Target: cell division protein SepF from Candidatus Aenigmatarchaeota archaeon.

Target sequence: MGIFDVFKGKKSSEDSVEFPEEEKTKERMHIRIESIGGLGDVERVASYVKQGNIILIKVKDLQKNDVGLFQTCLQKMKRLTTQFNWDMVALPEGYVLVTPSFARIERPEE

Starting nanobody (both chains numbered sequentially): EVQLVESGGGLVQAGGSLRLSCVASGITIKDHFMAWYRQPPGNERDWVATIFESKTAYADSVKGRFTVSRDNAKNTLYLQMNSLEPEDTATYYCWDFYYDIWGQGTLVTVSS

Backbone model:
Amino acid sequence: MGIFDVFKGKKSSEDSVEFPEEEKTKERMHIRIESIGGLGDVERVASYVKQGNIILIKVKDLQKNDVGLFQTCLQKMKRLTTQFNWDMVALPEGYVLVTPSFARIERPEE
Amino acid sequence: EVQLVESGGGLVQAGGSLRLSCVASGITIKDHFMAWYRQPPGNERDWVATIFESKTAYADSVKGRFTVSRDNAKNTLYLQMNSLEPEDTATYYCWDFYYDIWGQGTLVTVSS
């Protein structure tokens, strides 16, 4: 167990997606853990999502310390999510997960 | 089924008061981050008030006139609206952050 990664690395022969050639992509998807303390941090997180990152945002401290500021940040995040067709969900223990348009968050109680 | 149902809207004269209720079913809303929004006719939804645990926050336009509260035993969120103005005319929605669900809304009309 633990050495199955080689399977995943040989996807170029998966011609079910007959590309005009394998496009060289610099992309490596990242999952980032971030905190927000204000609107400037929302802008920074948004830039990461635009780059194709999945962002896990720790919001508990902001929620507890400044409910109004968190509400403002949340409204901006919701507007960006609509604008760019992202997905966003609250998670237990004061986290928010935001995903770029190519990823959808499956809710556990569908 | 998870559901929020608002009630308490109606027609009221300027200067009057109303209390809106939002009853949750299928979930327990204790300590949830929840909010009231309103949508004036022909406009976008605007934030009104938020509650998280026992802390609250209000839009500037309603501070001092509106109070958000929660009764955990009744699984119900309230919005007490005093000193109503015609500009408060809107459909009022409650919203739960964790489930990202809205109620169907309750219409408040404030006449001069």
């Amino acid at each position: 167990m633990g050495i199955f990664d080689v399977f995943k690395g040989k996807k170029s022969s998966e011609d079910s997606v007959e590309f005009p050639e394998e496009e060289k992509t610099k992309e490596r998807m990242h999952i980032r853990i971030e905190s927000i303390g204000g609107l400037g941090d929302v802008e920074r997180v948004a830039s990461y999502v635009k780059q194709g990152n999945i962002i896990l945002i720790k919001v508990k401290d902001l929620q507890k310390n400044d409910v109004g500021l968190f509400q403002t940040c949340l409204q901006k995040m919701k507007r960006l999510t609509t604008q760019f067709n992202w997905d966003m969900v609250a998670l237990p223990e004061g986290y928010v997960l935001v995903t770029p348009s190519f990823a959808r968050i499956e809710r556990p109680e569908e | 089924e998870v559901q929020l149902v608002e009630s308490g809207g109606g027609l009221v004269q300027a200067g009057g008061s109303l209390r809106l209720s939002c009853v949750a079913s299928g979930i327990t809303i204790k300590d949830h981050f929840m909010a009231w929004y309103r949508q004036p006719p022909g406009n976008e939804r605007d934030w009104v008030a938020t509650i998280f645990e026992s802390k609250t926050a209000y839009a500037d336009s309603v501070k001092g006139r509106f109070t958000v509260s929660r009764d955990n035993a009744k699984n119900t969120l309230y919005l007490q609206m005093n000193s109503l103005e015609p500009e408060d005319t809107a459909t009022y929605y409650c919203w739960d952050f964790y489930y990202d669900i809205w109620g169907q809304g309750t219409l408040v009309t404030v006449s001069s």

All structures and binding effects described here are computed by a model, not measured.

## Variant 1: positions 52, 53 and 95

Q: What happens when the nanobody receives Phe52His and Glu53Leu in CDR2, plus Trp95Ser in CDR3?

A: Predicted binding is far weaker, and the starting design remains the incumbent, or best so far. In that design, binder Phe52 rests on target Gln63, Lys64 and Val67, Glu53 forms a salt bridge with target Lys64, and Trp95 covers target Leu74. The variant cannot be placed reliably, so lost packing and lost charge pairing are both plausible causes.

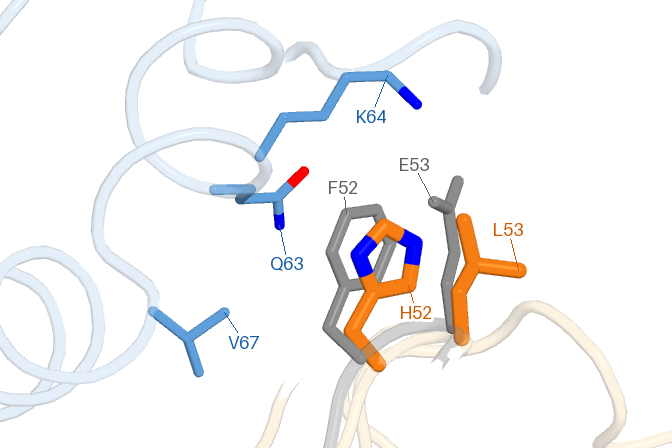
Phe52His and Glu53Leu overlaid on the earlier pose, with old side chains gray, new ones orange, and target Gln63, Lys64 and Val67 blue. Here and below, any dashes link polar atoms that lie close in one sampled model; a bond that most other predictions lack is treated as absent in the text.

## Variant 2: positions 33, 50 and 57

Q: How does Phe33Leu in CDR1 fare alongside Thr50Phe and Ala57Phe in CDR2?

A: The combination is predicted to be strongly deleterious. In the incumbent, Phe33 lies against target Gln63, Phe70 and Gln71. Binder Thr50 and Ala57 touch target Val67, and Thr50 also hydrogen-bonds to target Gln71. No dependable pose emerges, but two added rings might crowd this helix.

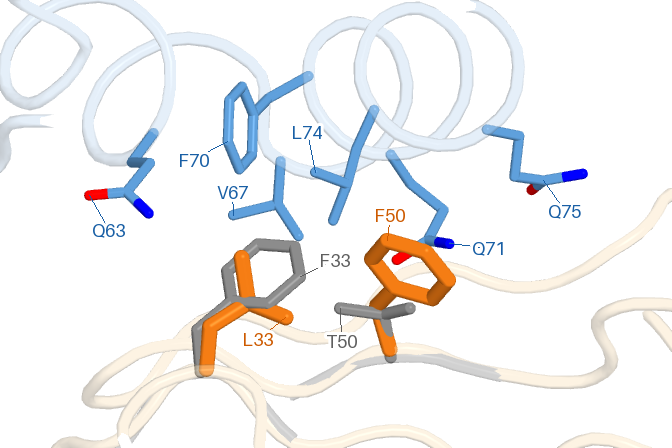
Phe33Leu and Thr50Phe overlaid on the earlier pose, near target Gln63, Val67, Phe70 and Gln71.

## Variant 3: position 97

Q: What does Phe97Met in CDR3 do?

A: Predicted affinity decreases. Binder Phe97 sits among target Phe70, Leu74, Ala90 and Val96. In a shifted pose, methionine keeps target Leu74 and Ala90 but exchanges the others for Met88 and Val89. A flexible chain probably fills this hydrophobic patch less well than a ring.

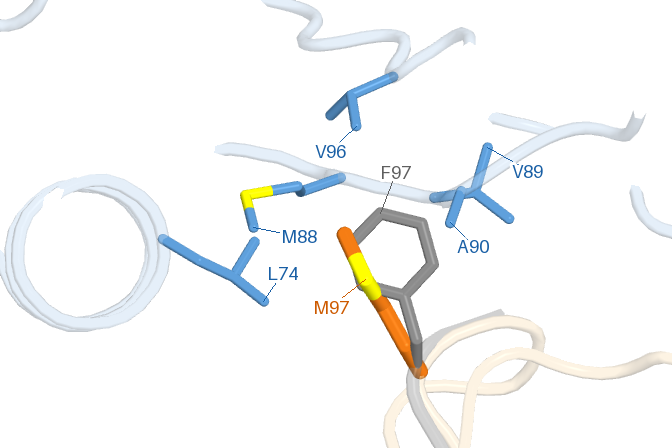
Phe97Met near target Leu74, Met88, Val89 and Ala90, with the old binder overlaid on the new pose.

## Variant 4: position 100

Q: What follows from Asp100Tyr in CDR3?

A: It is predicted to impair binding severely. Binder Asp100 only grazes target Lys78, so there is little contact to lose. Tyrosine may be too bulky here, although its placement is too uncertain to confirm a clash.

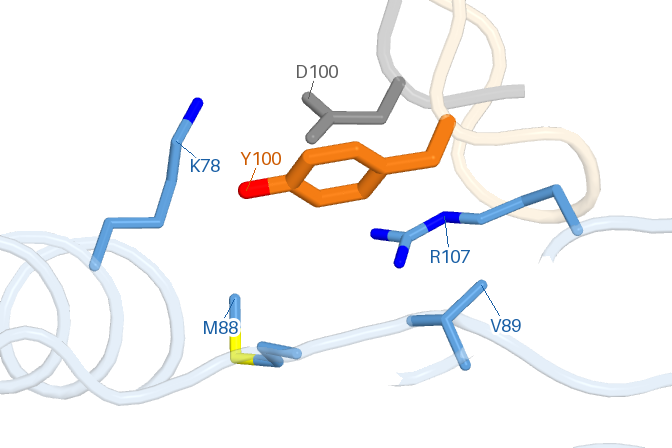
Asp100Tyr with target Lys78, Met88, Val89 and Arg107.

## Variant 5: position 52

Q: How does Phe52Val in CDR2 compare with the incumbent?

A: It is inferior by the score. Phenylalanine spans target Gln63, Lys64 and Val67, whereas valine scarcely reaches Gln63. The pose shifts, and binder Lys55 loses its hydrogen bond to the backbone of target Lys64. New packing elsewhere apparently cannot make up for the ring's reach.

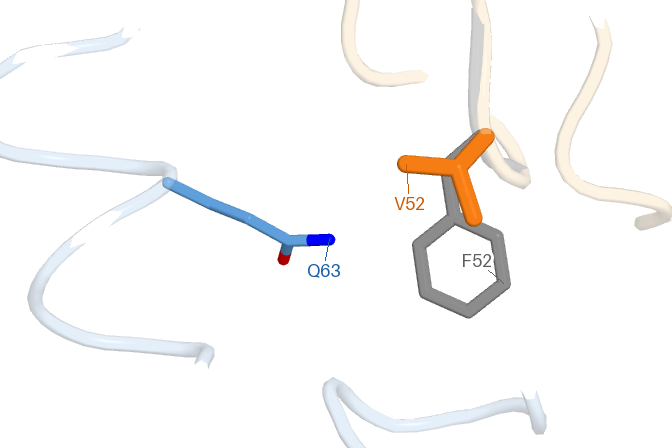
Phe52Val beside target Gln63, with the old binder overlaid on the new pose.

## Variant 6: position 100

Q: What is the effect of Asp100Ser in CDR3?

A: Predicted binding is stronger, and this variant becomes the incumbent. Where aspartate merely brushes target Lys78, serine hydrogen-bonds to target Arg107 and the backbone of Met88. A small polar residue seems to fit close against this strand. The pose also shifts: binder Phe33 reaches target Ala90, while framework Tyr37 moves its hydrogen bond from target Gln71 to Gln75 and leans on Lys78.

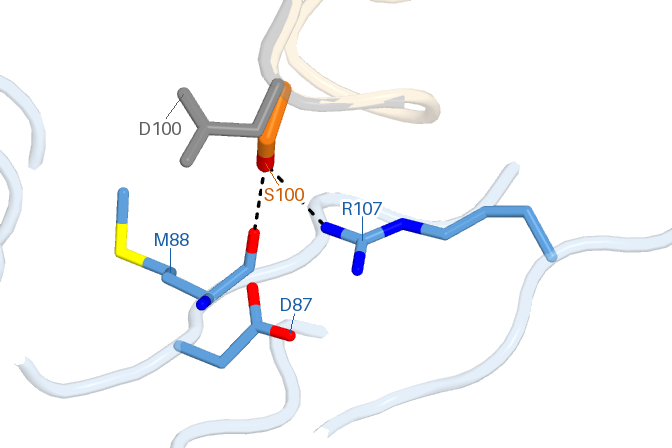
Asp100Ser near target Asp87, Met88 and Arg107, with the old binder overlaid on the new pose.

## Variant 7: position 50

Q: With Ser100 in place, what does Thr50Leu in CDR2 do?

A: Predicted affinity decreases sharply. Binder Thr50 hydrogen-bonds to target Gln71, which a leucine side chain cannot do. That loss or the extra bulk may matter in this background, but there is no trustworthy structure to decide.

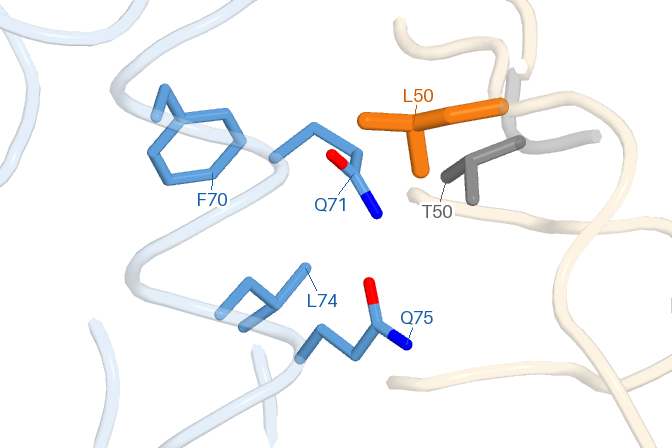
Thr50Leu with target Phe70, Gln71, Leu74 and Gln75.

## Variant 8: position 33

Q: How does the design respond to Phe33Trp in CDR1?

A: The substitution is predicted to be beneficial and joins Ser100 in the incumbent. Phenylalanine touches target Phe70 and Ala90. Tryptophan keeps these and adds target Val59, Leu74 and Val96. Its larger ring system likely fills more of the hydrophobic surface between helix and strands.

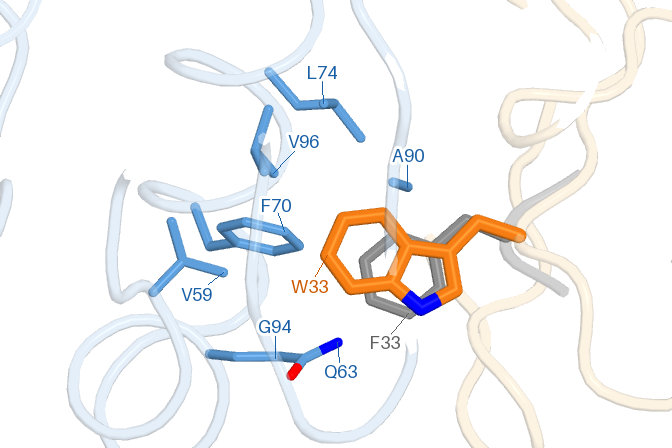
Phe33Trp with target Val59, Phe70, Leu74, Ala90 and Val96.

## Variant 9: position 99

Q: What comes of Tyr99Gln in CDR3?

A: Predicted binding is weaker. Binder Tyr99 lies along target Arg107 and hydrogen-bonds to target Glu110 and the backbone of Pro108. Glutamine retains only the Arg107 packing, and neighbouring binder Tyr98 loses its packing with target Val89 and Pro108. The tyrosine may help hold CDR3 against the target's C-terminal tail.

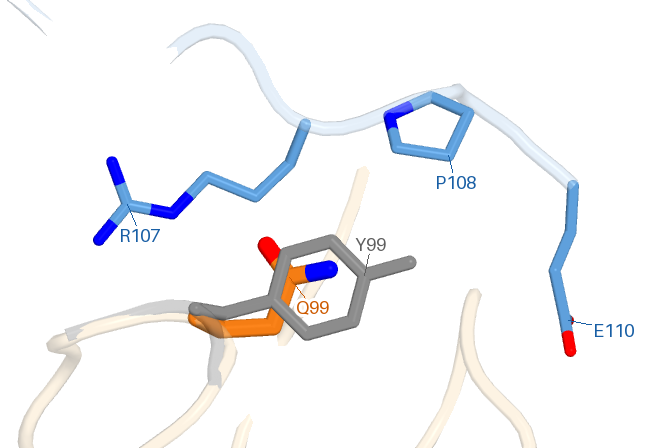
Tyr99Gln with target Arg107, Pro108 and Glu110.

## Variant 10: position 98

Q: What happens with Tyr98Val in CDR3?

A: The variant is far inferior by the score. Binder Tyr98 nestles among target Val89, Leu91, Arg107 and Pro108, with a backbone hydrogen bond to Arg107. With valine, the nanobody adopts a different pose, and this residue meets target Gln71 instead. The ring thus appears to anchor the binding orientation.

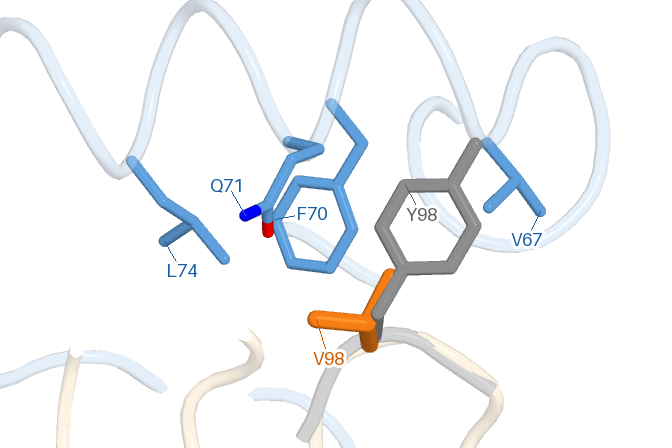
Tyr98Val near target Val67, Phe70, Gln71 and Leu74, with the old binder overlaid on the new pose.

## Variant 11: position 98

Q: What does Tyr98Phe do at the same site?

A: It is predicted to be roughly neutral, and the incumbent keeps Tyr98. Phenylalanine preserves the packing against target Val89, Leu91, Arg107 and Pro108, as well as the backbone hydrogen bond. Together with the valine result, this suggests that the ring matters and the hydroxyl adds little.

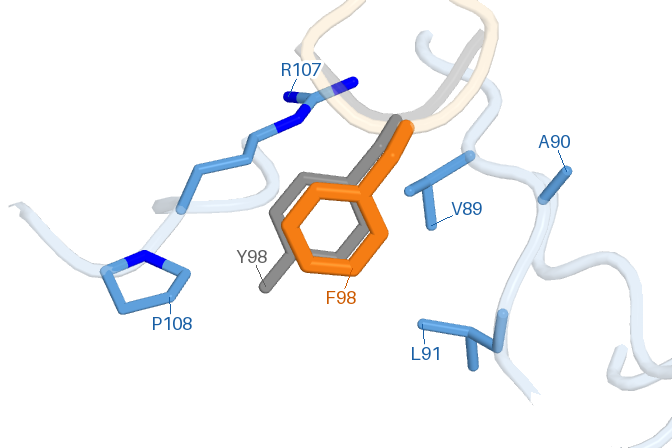
Tyr98Phe with target Val89, Leu91, Arg107 and Pro108.

## Variant 12: positions 33, 52 and 53

Q: What is the joint effect of Trp33Tyr in CDR1 with Phe52Tyr and Glu53Asp in CDR2?

A: Together they are predicted to impair binding. Binder Tyr33 gains a hydrogen bond to target Gln63 and packing with Leu91 and Pro92, but gives up Val59, Leu74 and Val96. Binder residue 52 keeps target Phe70 while trading Gln71 and Leu74 for Gln63, and residue 53 stays peripheral. Reduced hydrophobic coverage is a plausible cause, though no substitution is isolated.

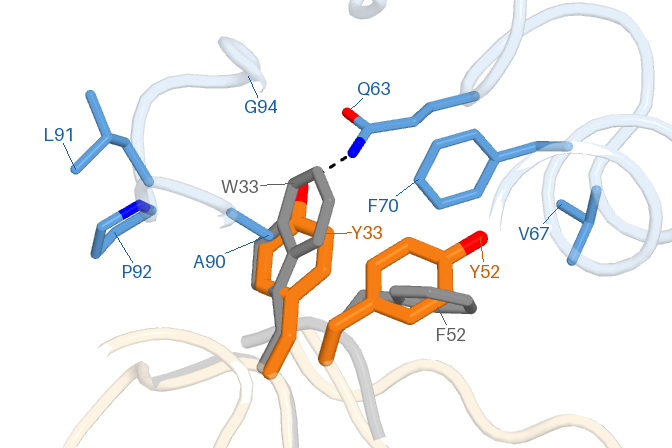
Trp33Tyr and Phe52Tyr with target Gln63, Phe70, Ala90, Leu91 and Pro92.

## Variant 13: positions 52, 99 and 100

Q: How does Phe52Tyr in CDR2 fare with Tyr99Asp and Ser100Gly in CDR3?

A: Predicted binding is much weaker. The incumbent has Phe52 against target Phe70, Gln71 and Leu74, Tyr99 along the target's tail, and Ser100 hydrogen-bonded to target Met88 and Arg107. Removing a ring and adding flexibility could loosen CDR3, but without a credible pose the cause stays open.

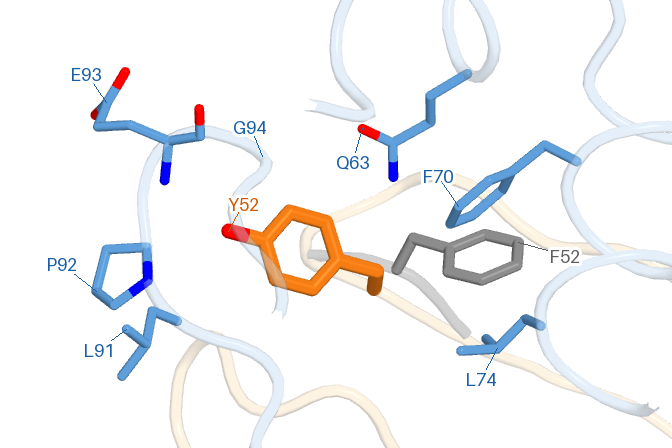
Phe52Tyr overlaid on the earlier pose, near target Gln63, Phe70, Leu74 and Pro92.

## Variant 14: position 97

Q: What does Phe97Met do now that the binder carries Trp33 and Ser100?

A: It is predicted to be highly deleterious. Binder Phe97 now contacts target Leu74, Lys78 and Met88, and its backbone hydrogen-bonds to that of target Ala90. The methionine variant finds no convincing placement. Its poorer result in both backgrounds suggests a preference for a rigid ring.

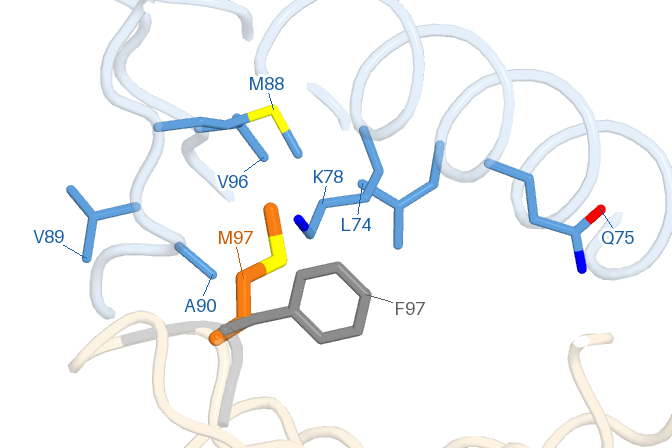
Phe97Met with target Leu74, Lys78, Met88 and Ala90.

## Variant 15: positions 28, 50 and 97

Q: What results from Thr28Lys in CDR1, Thr50Leu in CDR2 and Phe97Tyr in CDR3?

A: Predicted affinity increases, and all three enter the incumbent. Binder Tyr97 keeps phenylalanine's contacts and adds a hydrogen bond to target Gln75. Binder residue 50 exchanges its hydrogen bond to target Gln71 for packing against target Leu74, while residue 28 has no consistent contact before or after. No single substitution can take the credit. Since Thr50Leu alone is far inferior by the score in variant 7, its effect seems to depend on the surrounding residues.

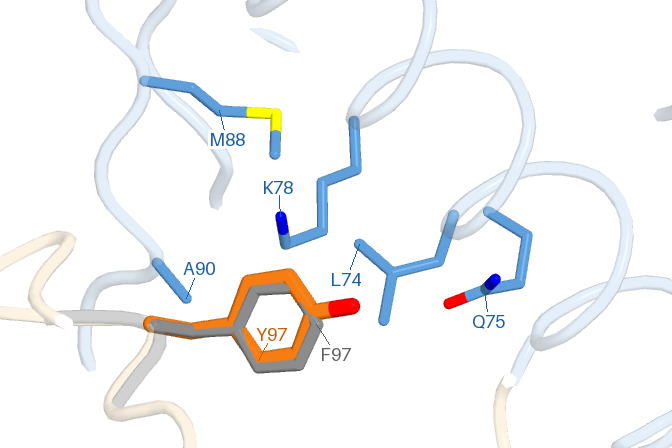
Phe97Tyr with target Leu74, Gln75, Lys78, Met88 and Ala90.

## Variant 16: positions 53, 97 and 98

Q: How does Glu53Asp in CDR2 perform with Tyr97Asp and Tyr98Ile in CDR3?

A: The set is predicted to impair binding greatly. Binder Glu53 only skims the target, but Tyr97 bridges its helix and strand, and Tyr98 its strand and tail. Losing both rings is the likeliest explanation, though the variant's own contacts cannot be established.

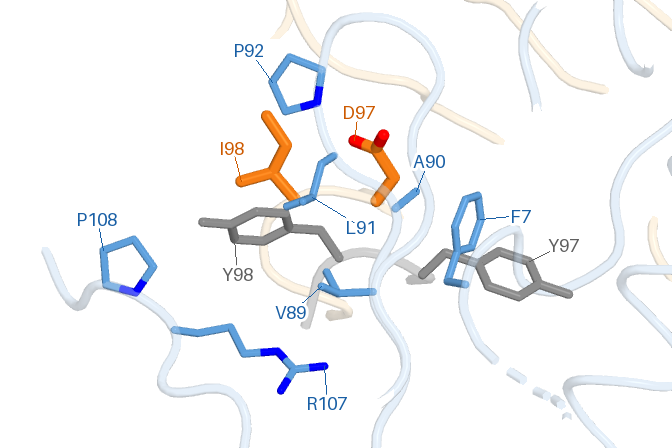
Tyr97Asp and Tyr98Ile with target Val89, Ala90, Leu91, Arg107 and Pro108.

## What this target wants

Variant 15 is the best overall, with far stronger predicted binding than the start and a confidently modelled interface. It carries Thr28Lys, Phe33Trp, Thr50Leu, Phe97Tyr and Asp100Ser.

Final sequence: EVQLVESGGGLVQAGGSLRLSCVASGIKIKDHWMAWYRQPPGNERDWVALIFESKTAYADSVKGRFTVSRDNAKNTLYLQMNSLEPEDTATYYCWDYYYSIWGQGTLVTVSS

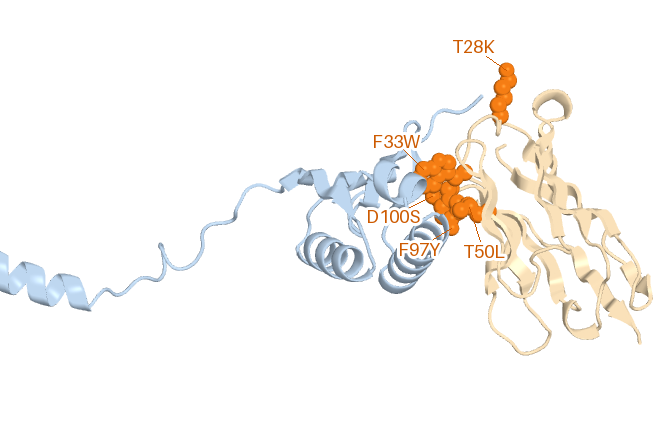
The whole final complex, with the target pale blue, the binder pale orange, and side chains that differ from the start as orange spheres.

The predictions favor aromatic side chains spread across SepF's helix, strands and tail. In the binder, that means tryptophan at 33 over target Phe70, Leu74, Ala90 and Val96, and phenylalanine at 52 against the helix. In CDR3, they favor tyrosine or phenylalanine at 97 and 98, tyrosine at 99 along the tail, and a small, polar serine at 100 beside target Met88 and Arg107. Framework Tyr37 and Trp47 also contact the helix but are never varied.

The predictions argue against non-aromatic replacements at binder positions 52 and 97 to 99, and against a bulky ring at 100. They support leucine at 50 only in the setting that includes Lys28, Trp33 and Tyr97.